The target was a carrier domain-containing protein, possibly only one domain of it, with this sequence: MSTLSNAANDPIRDYIVQEFLAGEDAEDLTDDFDLIESTVVNSLGLVRLISWISDTYGIPVDDIPLEPAAYRTLADIRDFVGRAAPAVA

The starting binder, a nanobody numbered straight along its chain like the target, was: QVQLVESGGGLVQAGGSLRLSCAASGRTVDKLIMGWFRQAPGKEREFVAAIKGRRGRTYYADSVKGRFTISRDNAKNTVYLQMNSLKPEDTAVYYCAAGLNPFLAGYSEDLYNYWGQGTQVTVSS

Folding the sequences together gives this model.
Amino acid sequence: MSTLSNAANDPIRDYIVQEFLAGEDAEDLTDDFDLIESTVVNSLGLVRLISWISDTYGIPVDDIPLEPAAYRTLADIRDFVGRAAPAVA
Amino acid sequence: QVQLVESGGGLVQAGGSLRLSCAASGRTVDKLIMGWFRQAPGKEREFVAAIKGRRGRTYYADSVKGRFTISRDNAKNTVYLQMNSLKPEDTAVYYCAAGLNPFLAGYSEDLYNYWGQGTQVTVSS
Repeated sequence: MSTLSNAANDPIRDYIVQEFLAGEDAEDLTDDFDLIESTVVNSLGLVRLISWISDTYGIPVDDIPLEPAAYRTLADIRDFVGRAAPAVA
Repeated sequence: QVQLVESGGGLVQAGGSLRLSCAASGRTVDKLIMGWFRQAPGKEREFVAAIKGRRGRTYYADSVKGRFTISRDNAKNTVYLQMNSLKPEDTAVYYCAAGLNPFLAGYSEDLYNYWGQGTQVTVSS
């Protein structure tokens, strides 16, 4: 039985692993790894990531930052999503 | 920005051993893919070995497997190439290289962003 522990608790990380790392062993994808400088997320990838975040967390695209610096690390993305996602009423 | 400085090249007899060092600055070597390439006169530069990621996964060209060992010392931010059972065919300029994306296989020199100056290794028969 394959383990699902990381997938169940980290949807942003799971998306990055599946879409940008082709499901590779992602031990080196730490919360502070620079996704932009490494070109793991390039310009086209950023468009895909923004669309996925908007859809997944219900954040209107107009309210999502477009500058690459907002998406530099997993920590940055989680911080933004935590601030911008609608509260569950 | 990464700077790389190779050392340890020299003249050695066939069957001998040599250890190359590559001191890195600007980034820690365990967050990079670090590679060794070599270029003999009149030949294209070719992959020799790589070490990548926090686990230090290693990759070798078939021509050096079992004879060469890549390793690193994260405290010194330095990568090593231990070359044993050297042959005249190993004569080349050896280059240290660093890449920013450790999720790629490191066989192609196109995946490396920073390069050292090279160090000459000469194996006499």

Every structure and every binding effect below was computed, not measured, and any of them could be wrong.

Design 1 made two changes to the starting binder, which was the first working design: arginine 57 to methionine in CDR2 and phenylalanine 103 to glycine in CDR3. Together, the changes seemed to hurt predicted binding. In the working design, the binder's Phe103 was nestled among the target's Leu21, Asp28, Leu29, Phe33 and Val40, while Arg57 only grazed the target's Asp25. Neither replacement had a clear modelled position. Glycine has no side chain to fill the space a phenylalanine ring leaves, which may be the reason, though the pair was never separated. The starting binder remained the working design.

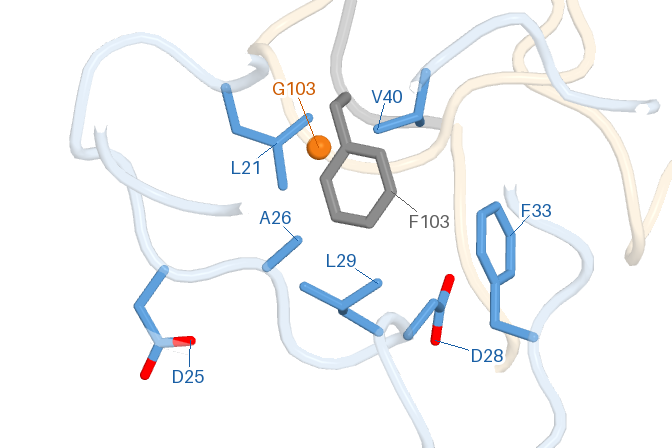
Close-up of phenylalanine 103 to glycine, with the old side chain in gray, the new one in orange and target residues, including Leu21, Leu29, Phe33 and Val40, in blue. The close-ups each come from a single predicted structure, whose polar contacts are dashed; a bond that most other predictions lack is treated as absent in the text.

Design 2 made two changes to the same working design: arginine 55 to lysine in CDR2 and phenylalanine 103 to arginine in CDR3. With both made, the binder was predicted to bind the target worse. Arg55 had formed salt bridges with the target's Asp25 and Glu27, and Phe103 had sat in its mostly greasy surroundings. The model gave no dependable placement for either new side chain. Lysine keeps the positive charge at 55, so the likelier trouble was a charged arginine where an aromatic ring had been, but this design could not prove it. The working design did not change.

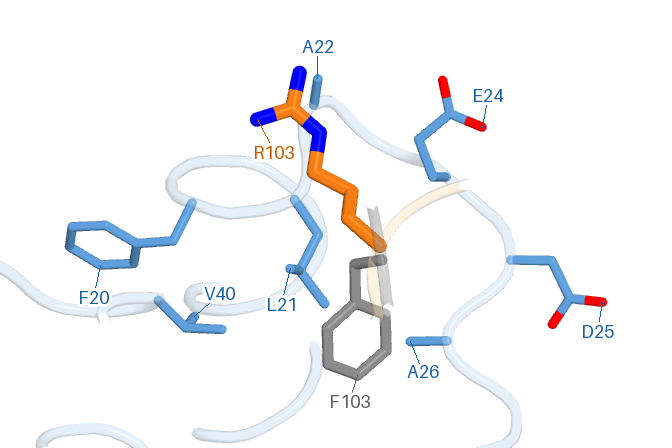
Close-up of phenylalanine 103 to arginine, with target residues including Phe20, Leu21, Glu24 and Val40.

Design 3 made two changes to the working design: glycine 53 to proline in CDR2 and phenylalanine 103 to leucine in CDR3. For this variant, the computed strength of binding shrank. Gly53 had made only slight contact with the target's Asp28, whereas Phe103 had touched five target residues. Where the two new side chains would go was left unclear. Leucine is greasy like phenylalanine but smaller and not aromatic, so it may have filled the site less well. The proline could also have contributed, since it stiffens the loop. Neither change was kept.

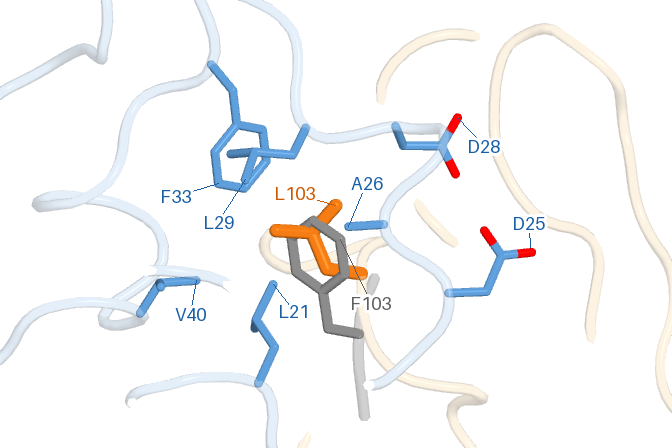
Close-up of phenylalanine 103 to leucine, with target residues including Leu21, Leu29, Phe33 and Val40.

Design 4 made two changes to the working design, both in CDR2: glycine 53 to aspartate and arginine 55 to tyrosine. My guess, from the predictions, is that the pair weakened binding. Before, Gly53 lay lightly near the target's Asp28, and Arg55 held salt bridges to the target's Asp25 and Glu27. Neither new residue could be placed with confidence. This stretch of the target is rich in acids, so adding a negative charge and removing a positive one both plausibly worked against attraction. The two effects could not be told apart, and the working design stood.

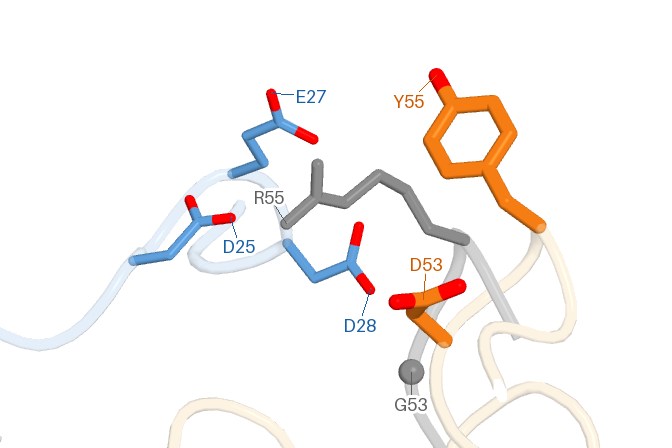
Close-up of arginine 55 to tyrosine and glycine 53 to aspartate, with target residues Asp25, Glu27 and Asp28.

Design 5 made one change to the working design: leucine 100 to isoleucine in CDR3. For this binder, the change was predicted to hinder binding. Leu100 had rested against the target's Glu37 and Ser38, and the isoleucine had no trustworthy modelled position there. The two side chains are equally greasy and contain the same atoms, but isoleucine branches closer to the backbone. That difference in shape may have mattered, although the contacts alone do not show why. Leucine stayed at 100.

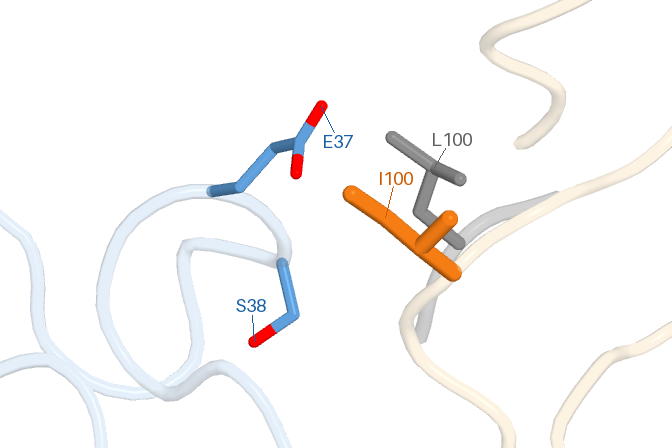
Close-up of leucine 100 to isoleucine, with target residues Glu37 and Ser38.

Design 6 made one change to the working design: lysine 31 to arginine in CDR1. The change seemed to help, according to the predictions. Lys31 had made no lasting contact with the target, while Arg31 was modelled in a salt bridge with the target's Asp32. Both residues are positively charged, so charge alone does not separate them. Arginine's larger charged group may have been better able to engage the acid. Arg31 was carried forward, and this became the new working design.

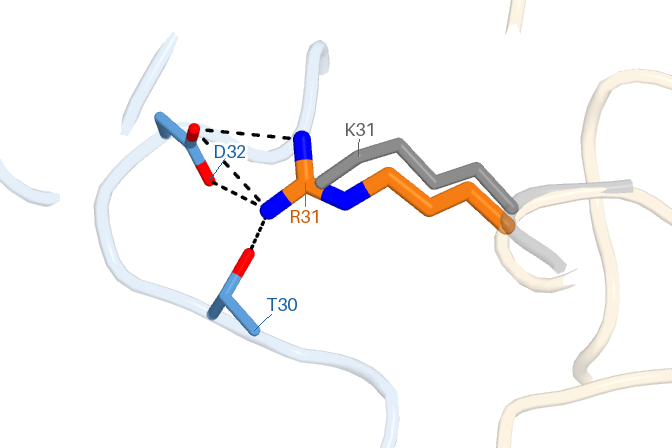
Close-up of lysine 31 to arginine, with target residues Thr30 and Asp32.

Design 7 made two changes to the working design: arginine 54 to proline in CDR2 and asparagine 101 to aspartate in CDR3. With both made, the binder was predicted to bind the target far worse. The backbone of Arg54 had hydrogen-bonded to the target's Asp28, and Asn101 had lightly touched the target's Ser38 and Val40. No firm position emerged for either replacement. Proline restricts the backbone, which may have upset the contact made there, but the new negative charge at 101 is also a suspect. Both changes were dropped.

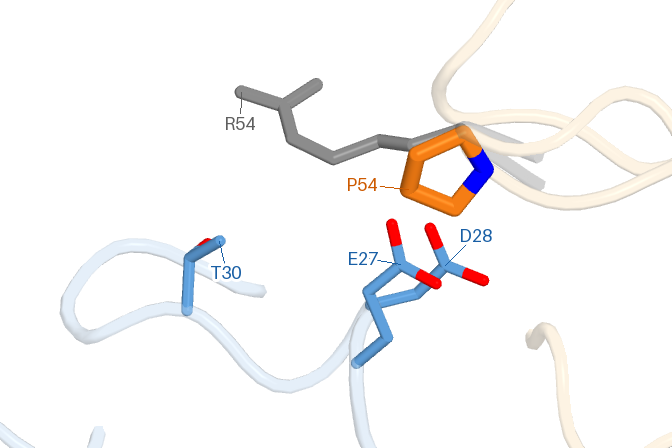
Close-up of arginine 54 to proline, the variant laid onto the earlier design's pose, with target residues Glu27, Asp28 and Thr30.

Design 8 made one change to the working design: phenylalanine 103 to tyrosine in CDR3. For this variant, the computed strength of binding shrank by a large margin. Phe103 had been surrounded by the target's Leu21, Ala26, Asp28, Leu29, Phe33 and Val40, and the model could not say with confidence where the tyrosine would sit. Tyrosine keeps the aromatic ring but adds a polar hydroxyl. Among so many greasy neighbours, that extra group may have been poorly accommodated. Here the change stood alone, so the predicted loss belongs to it. Phenylalanine remained.

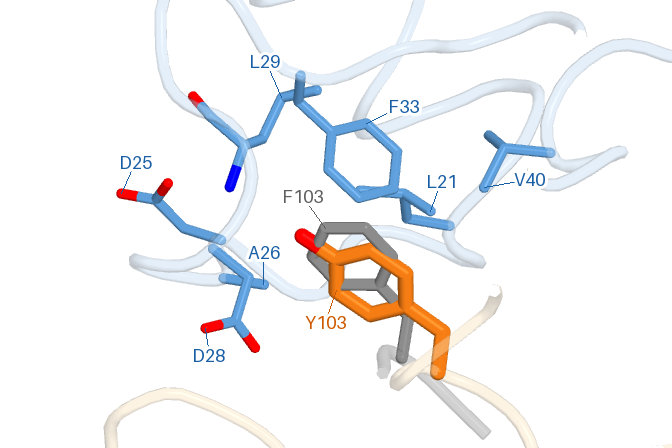
Close-up of phenylalanine 103 to tyrosine, with target residues including Leu21, Ala26, Leu29, Phe33 and Val40.

Design 9 made two changes to the working design: glycine 53 to glutamine in CDR2 and asparagine 101 to glycine in CDR3. My guess, again from the predictions, is that together they weakened binding greatly. Gly53 had brushed the target's Asp28, and Asn101 had touched Ser38 and Val40 only lightly. After the changes, neither residue had a settled modelled position. Glycine at 101 removes the side chain altogether, which may have cost contact, while glutamine adds bulk at 53. Their shares of the loss remained unknown, and the working design was unchanged.

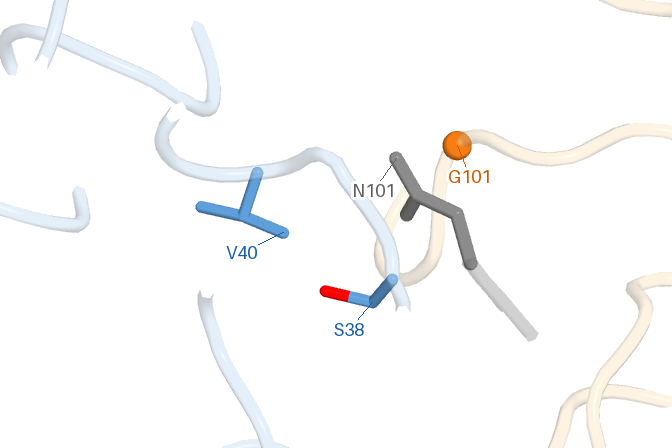
Close-up of asparagine 101 to glycine, with target residues Ser38 and Val40.

Design 10 made two changes to the working design: arginine 31 back to lysine in CDR1 and arginine 54 to lysine in CDR2. For this binder, the pair was predicted to hinder binding. Arg31 had held its salt bridge with the target's Asp32, and the backbone of Arg54 had hydrogen-bonded to Asp28. Neither lysine was placed reliably. Losing the Asp32 salt bridge is a reasonable explanation, because design 6 had favored arginine over lysine at 31 when that was the only change. What lysine did at 54 stayed open. Both arginines were retained.

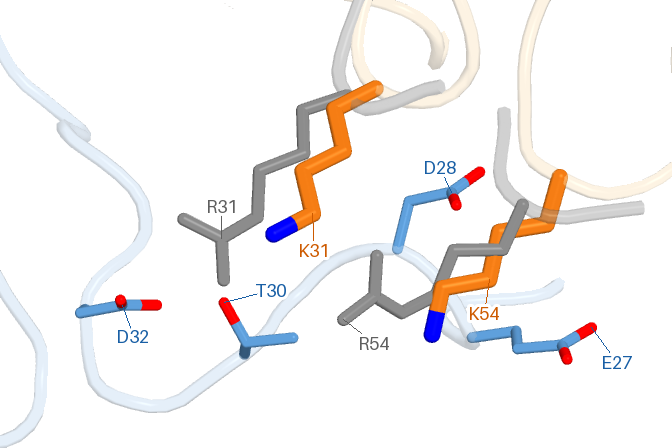
Close-up of arginine 54 to lysine and arginine 31 to lysine, with target residues Glu27, Asp28, Thr30 and Asp32.

Design 11 made two changes to the working design: arginine 54 to tyrosine in CDR2 and proline 102 to arginine in CDR3. Together, the changes seemed to hurt predicted binding badly. The backbone at 54 had bonded to the target's Asp28, and Pro102 had rested against the target's Phe33. The model offered no clear pose for either new side chain. One possible reason is that a long, charged arginine was a poor replacement for compact proline beside a greasy phenylalanine. The tyrosine may have done harm as well. The working design kept Arg54 and Pro102.

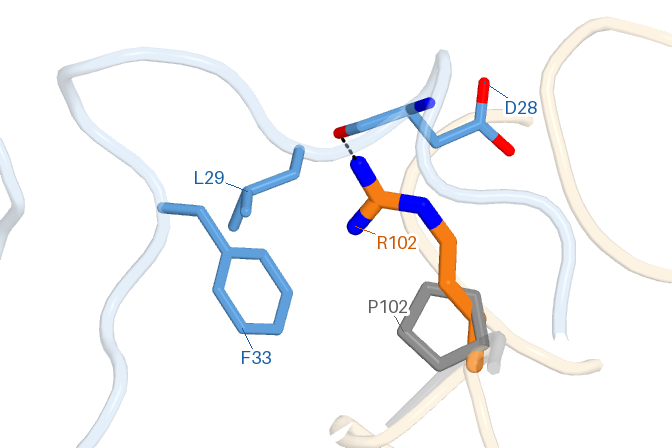
Close-up of proline 102 to arginine, with target residues Asp28, Leu29 and Phe33.

Design 12 made two changes to the working design: glycine 53 to lysine in CDR2 and asparagine 101 to isoleucine in CDR3. With both made, the binder was predicted to bind the target far worse. Gly53 had been at the edge of contact with the target's Asp28, and Asn101 had lightly met Ser38 and Val40. Neither replacement could be located confidently. A positive lysine near an aspartate might have been expected to help, so the contacts do not readily explain this result. Isoleucine did remove the polar group at 101. Neither change was carried forward.

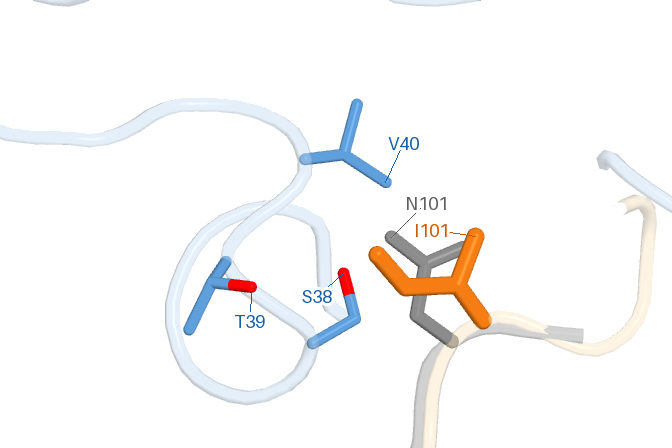
Close-up of asparagine 101 to isoleucine, with target residues Ser38, Thr39 and Val40.

Design 13 made one change to the working design: leucine 100 to arginine in CDR3. For this variant, the computed strength of binding shrank greatly. Leu100 had lain against the target's Glu37 and Ser38, but the arginine had no convincing modelled position. An opposite charge near Glu37 sounds attractive on paper, yet the prediction went the other way. Arginine is longer and much more polar than leucine, and it may not have suited the space leucine occupied. Leu100 stayed in place.

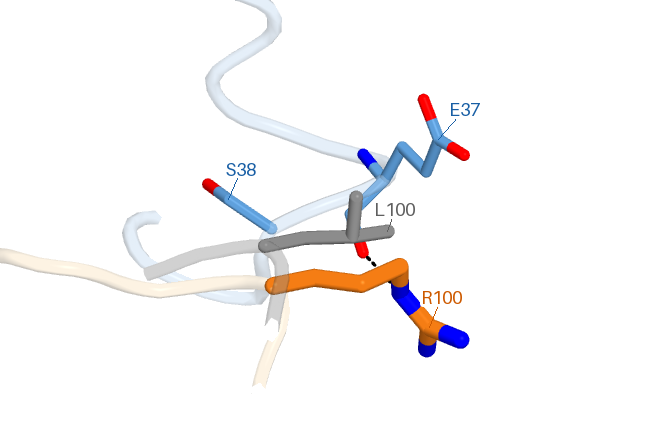
Close-up of leucine 100 to arginine, with target residues Glu37 and Ser38.

Design 14 made two changes to the working design: isoleucine 33 to leucine in CDR1 and proline 102 to valine in CDR3. My guess, following the predictions, is that the pair strengthened binding. Residue 33 had no lasting contact with the target before or after. At 102, proline had rested against the target's Phe33, while valine was modelled against the target's Asp28 instead. That shift does not plainly account for a gain, and nothing here separates the two changes. Both were carried forward, giving a new working design with Arg31, Leu33 and Val102.

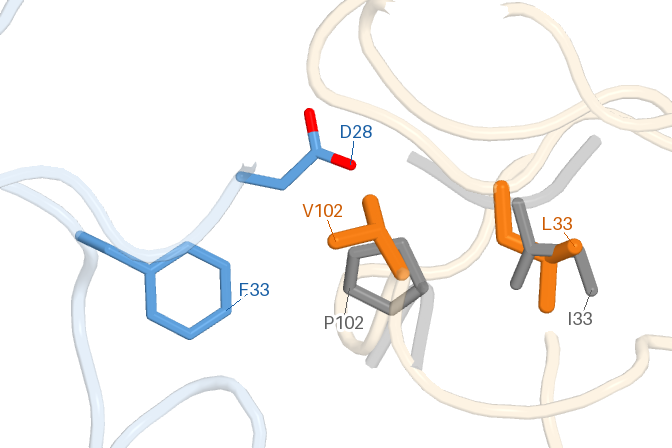
Close-up of proline 102 to valine and isoleucine 33 to leucine, with target residues Asp28 and Phe33.

Design 15 made one change to the working design: asparagine 101 to glutamine in CDR3. For this binder, the change was predicted to hinder binding strongly. Asn101 had made only light contact with the target's Ser38 and Val40, and the glutamine had no definite modelled position. The two side chains end in the same polar group, but glutamine is one carbon longer. That added length may have been too much for the site. With no second change involved, the predicted loss can be assigned to 101. Asparagine remained there.

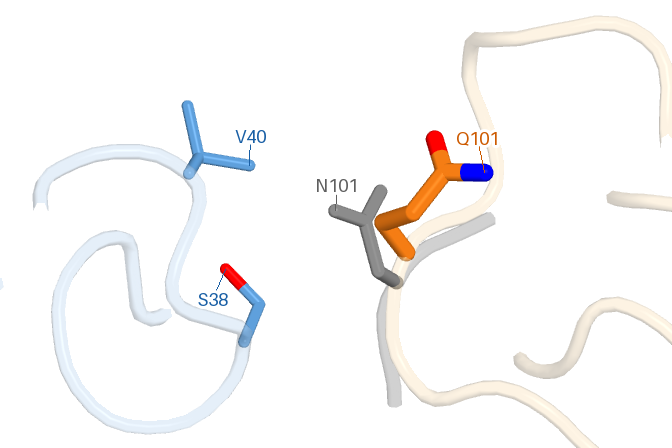
Close-up of asparagine 101 to glutamine, with target residues Ser38 and Val40.

Design 16 made two changes to the working design: arginine 55 to lysine in CDR2 and leucine 111 to glutamine in CDR3. The changes seemed to help, by prediction. Lys55 kept the salt bridges that Arg55 had made with the target's Asp25 and Glu27, as its matching positive charge would allow. Residue 111 touched nothing steadily in either version. Elsewhere, the side chain of Arg54 lost a hydrogen bond to the backbone of the target's Glu27. The contacts therefore do not explain the gain, and neither change can claim it. Both were carried forward into the new working design.

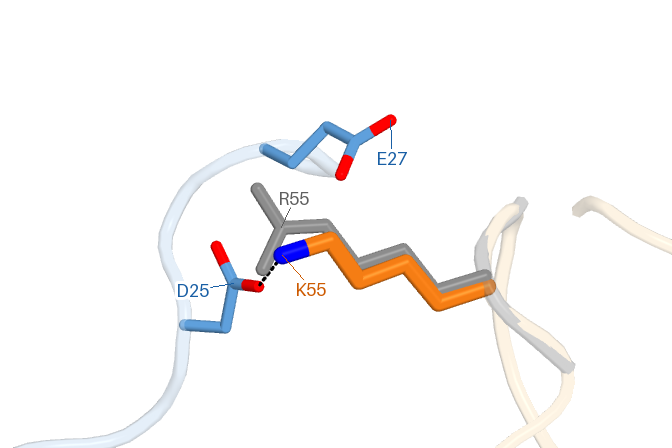
Close-up of arginine 55 to lysine, with target residues Asp25 and Glu27.

Design 17 made one change to the working design: phenylalanine 103 to histidine in CDR3. With it made, the binder was predicted to bind the target far worse. Histidine was modelled against the target's Leu21, Asp28, Leu29 and Phe33, but the contacts Phe103 had made with Glu24 and Val40 were gone. Arg54 meanwhile gained a salt bridge with Asp28, which evidently did not compensate in the prediction. Histidine has a smaller, more polar ring, probably a poorer match for these greasy neighbours. Phenylalanine was kept.

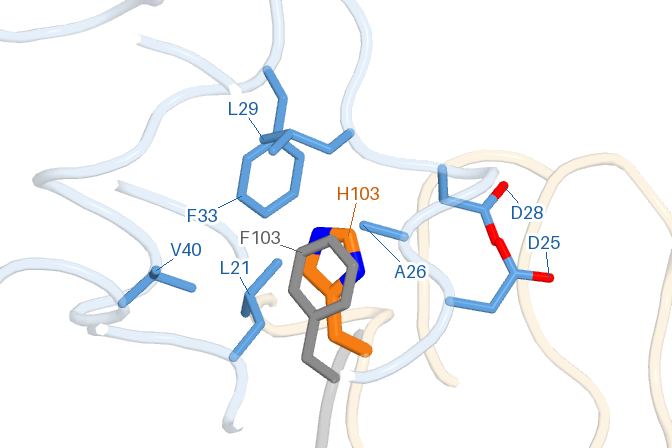
Close-up of phenylalanine 103 to histidine, with target residues including Leu21, Asp28, Leu29, Phe33 and Val40.

Design 18 made two changes to the working design: arginine 54 to glutamate in CDR2 and asparagine 101 to lysine in CDR3. For this variant, the computed strength of binding shrank by a wide margin. Arg54 had lain against the target's Asp28 and bonded to it through its backbone, and Asn101 had rested against Ser38. Neither new side chain had a clear modelled place. Glutamate would put a negative charge beside the target's aspartate, a likely source of repulsion, though the lysine may share the blame. Both changes were rejected.

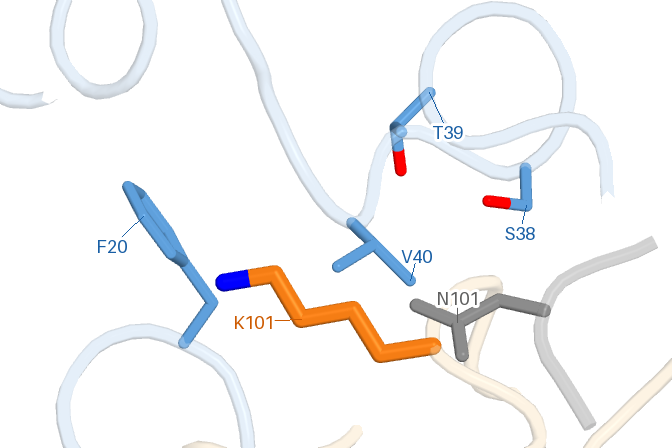
Close-up of asparagine 101 to lysine, with target residues Phe20, Ser38, Thr39 and Val40.

The best design overall was therefore design 16, predicted to bind far better than the starting binder, with an interface modelled at moderate confidence. It carried Arg31, Leu33, Lys55, Val102 and Gln111: QVQLVESGGGLVQAGGSLRLSCAASGRTVDRLLMGWFRQAPGKEREFVAAIKGRKGRTYYADSVKGRFTISRDNAKNTVYLQMNSLKPEDTAVYYCAAGLNVFLAGYSEDQYNYWGQGTQVTVSS

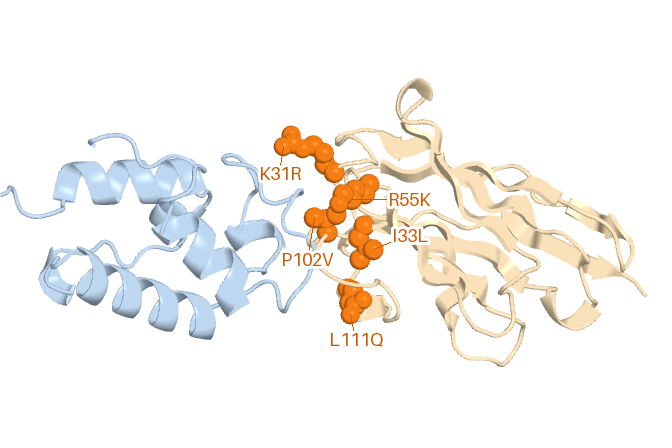
The whole final complex, with the target in pale blue, the binder in pale orange and the side chains that differ from the start shown as orange spheres.

For this target, the predictions favor a large, greasy aromatic at binder position 103, set among the target's Leu21, Leu29, Phe33 and Val40. Phenylalanine was preferred every time. Tyrosine and histidine each lost alone, while glycine, arginine and leucine lost in company with other changes.

Around that anchor, the target's acids favor positive charge in particular places. Arginine at 31 was supported by a single change, and the model paired it with Asp32. At 55, arginine or lysine could reach Asp25 and Glu27. Arg27 and Lys52 were modelled in salt bridges with Glu37 and Glu24, but neither was ever varied, so their value is untested even by computation.

Positive charge was no cure-all: arginine in place of Leu100 lost heavily. The predictions favor leucine there, with even isoleucine falling short, and asparagine at 101, where glutamine alone was costly and every other replacement lost as part of a pair. Arginine at 54 and glycine at 53 also look worth keeping, with less certainty, because their replacements were always tested alongside another change. Valine at 102 came with a gain, but its own share is unknown.

What the predictions advise against is polar or undersized side chains at 103, swaps at 100 and 101 even when they look conservative, and, more tentatively, new negative charges facing this acidic surface.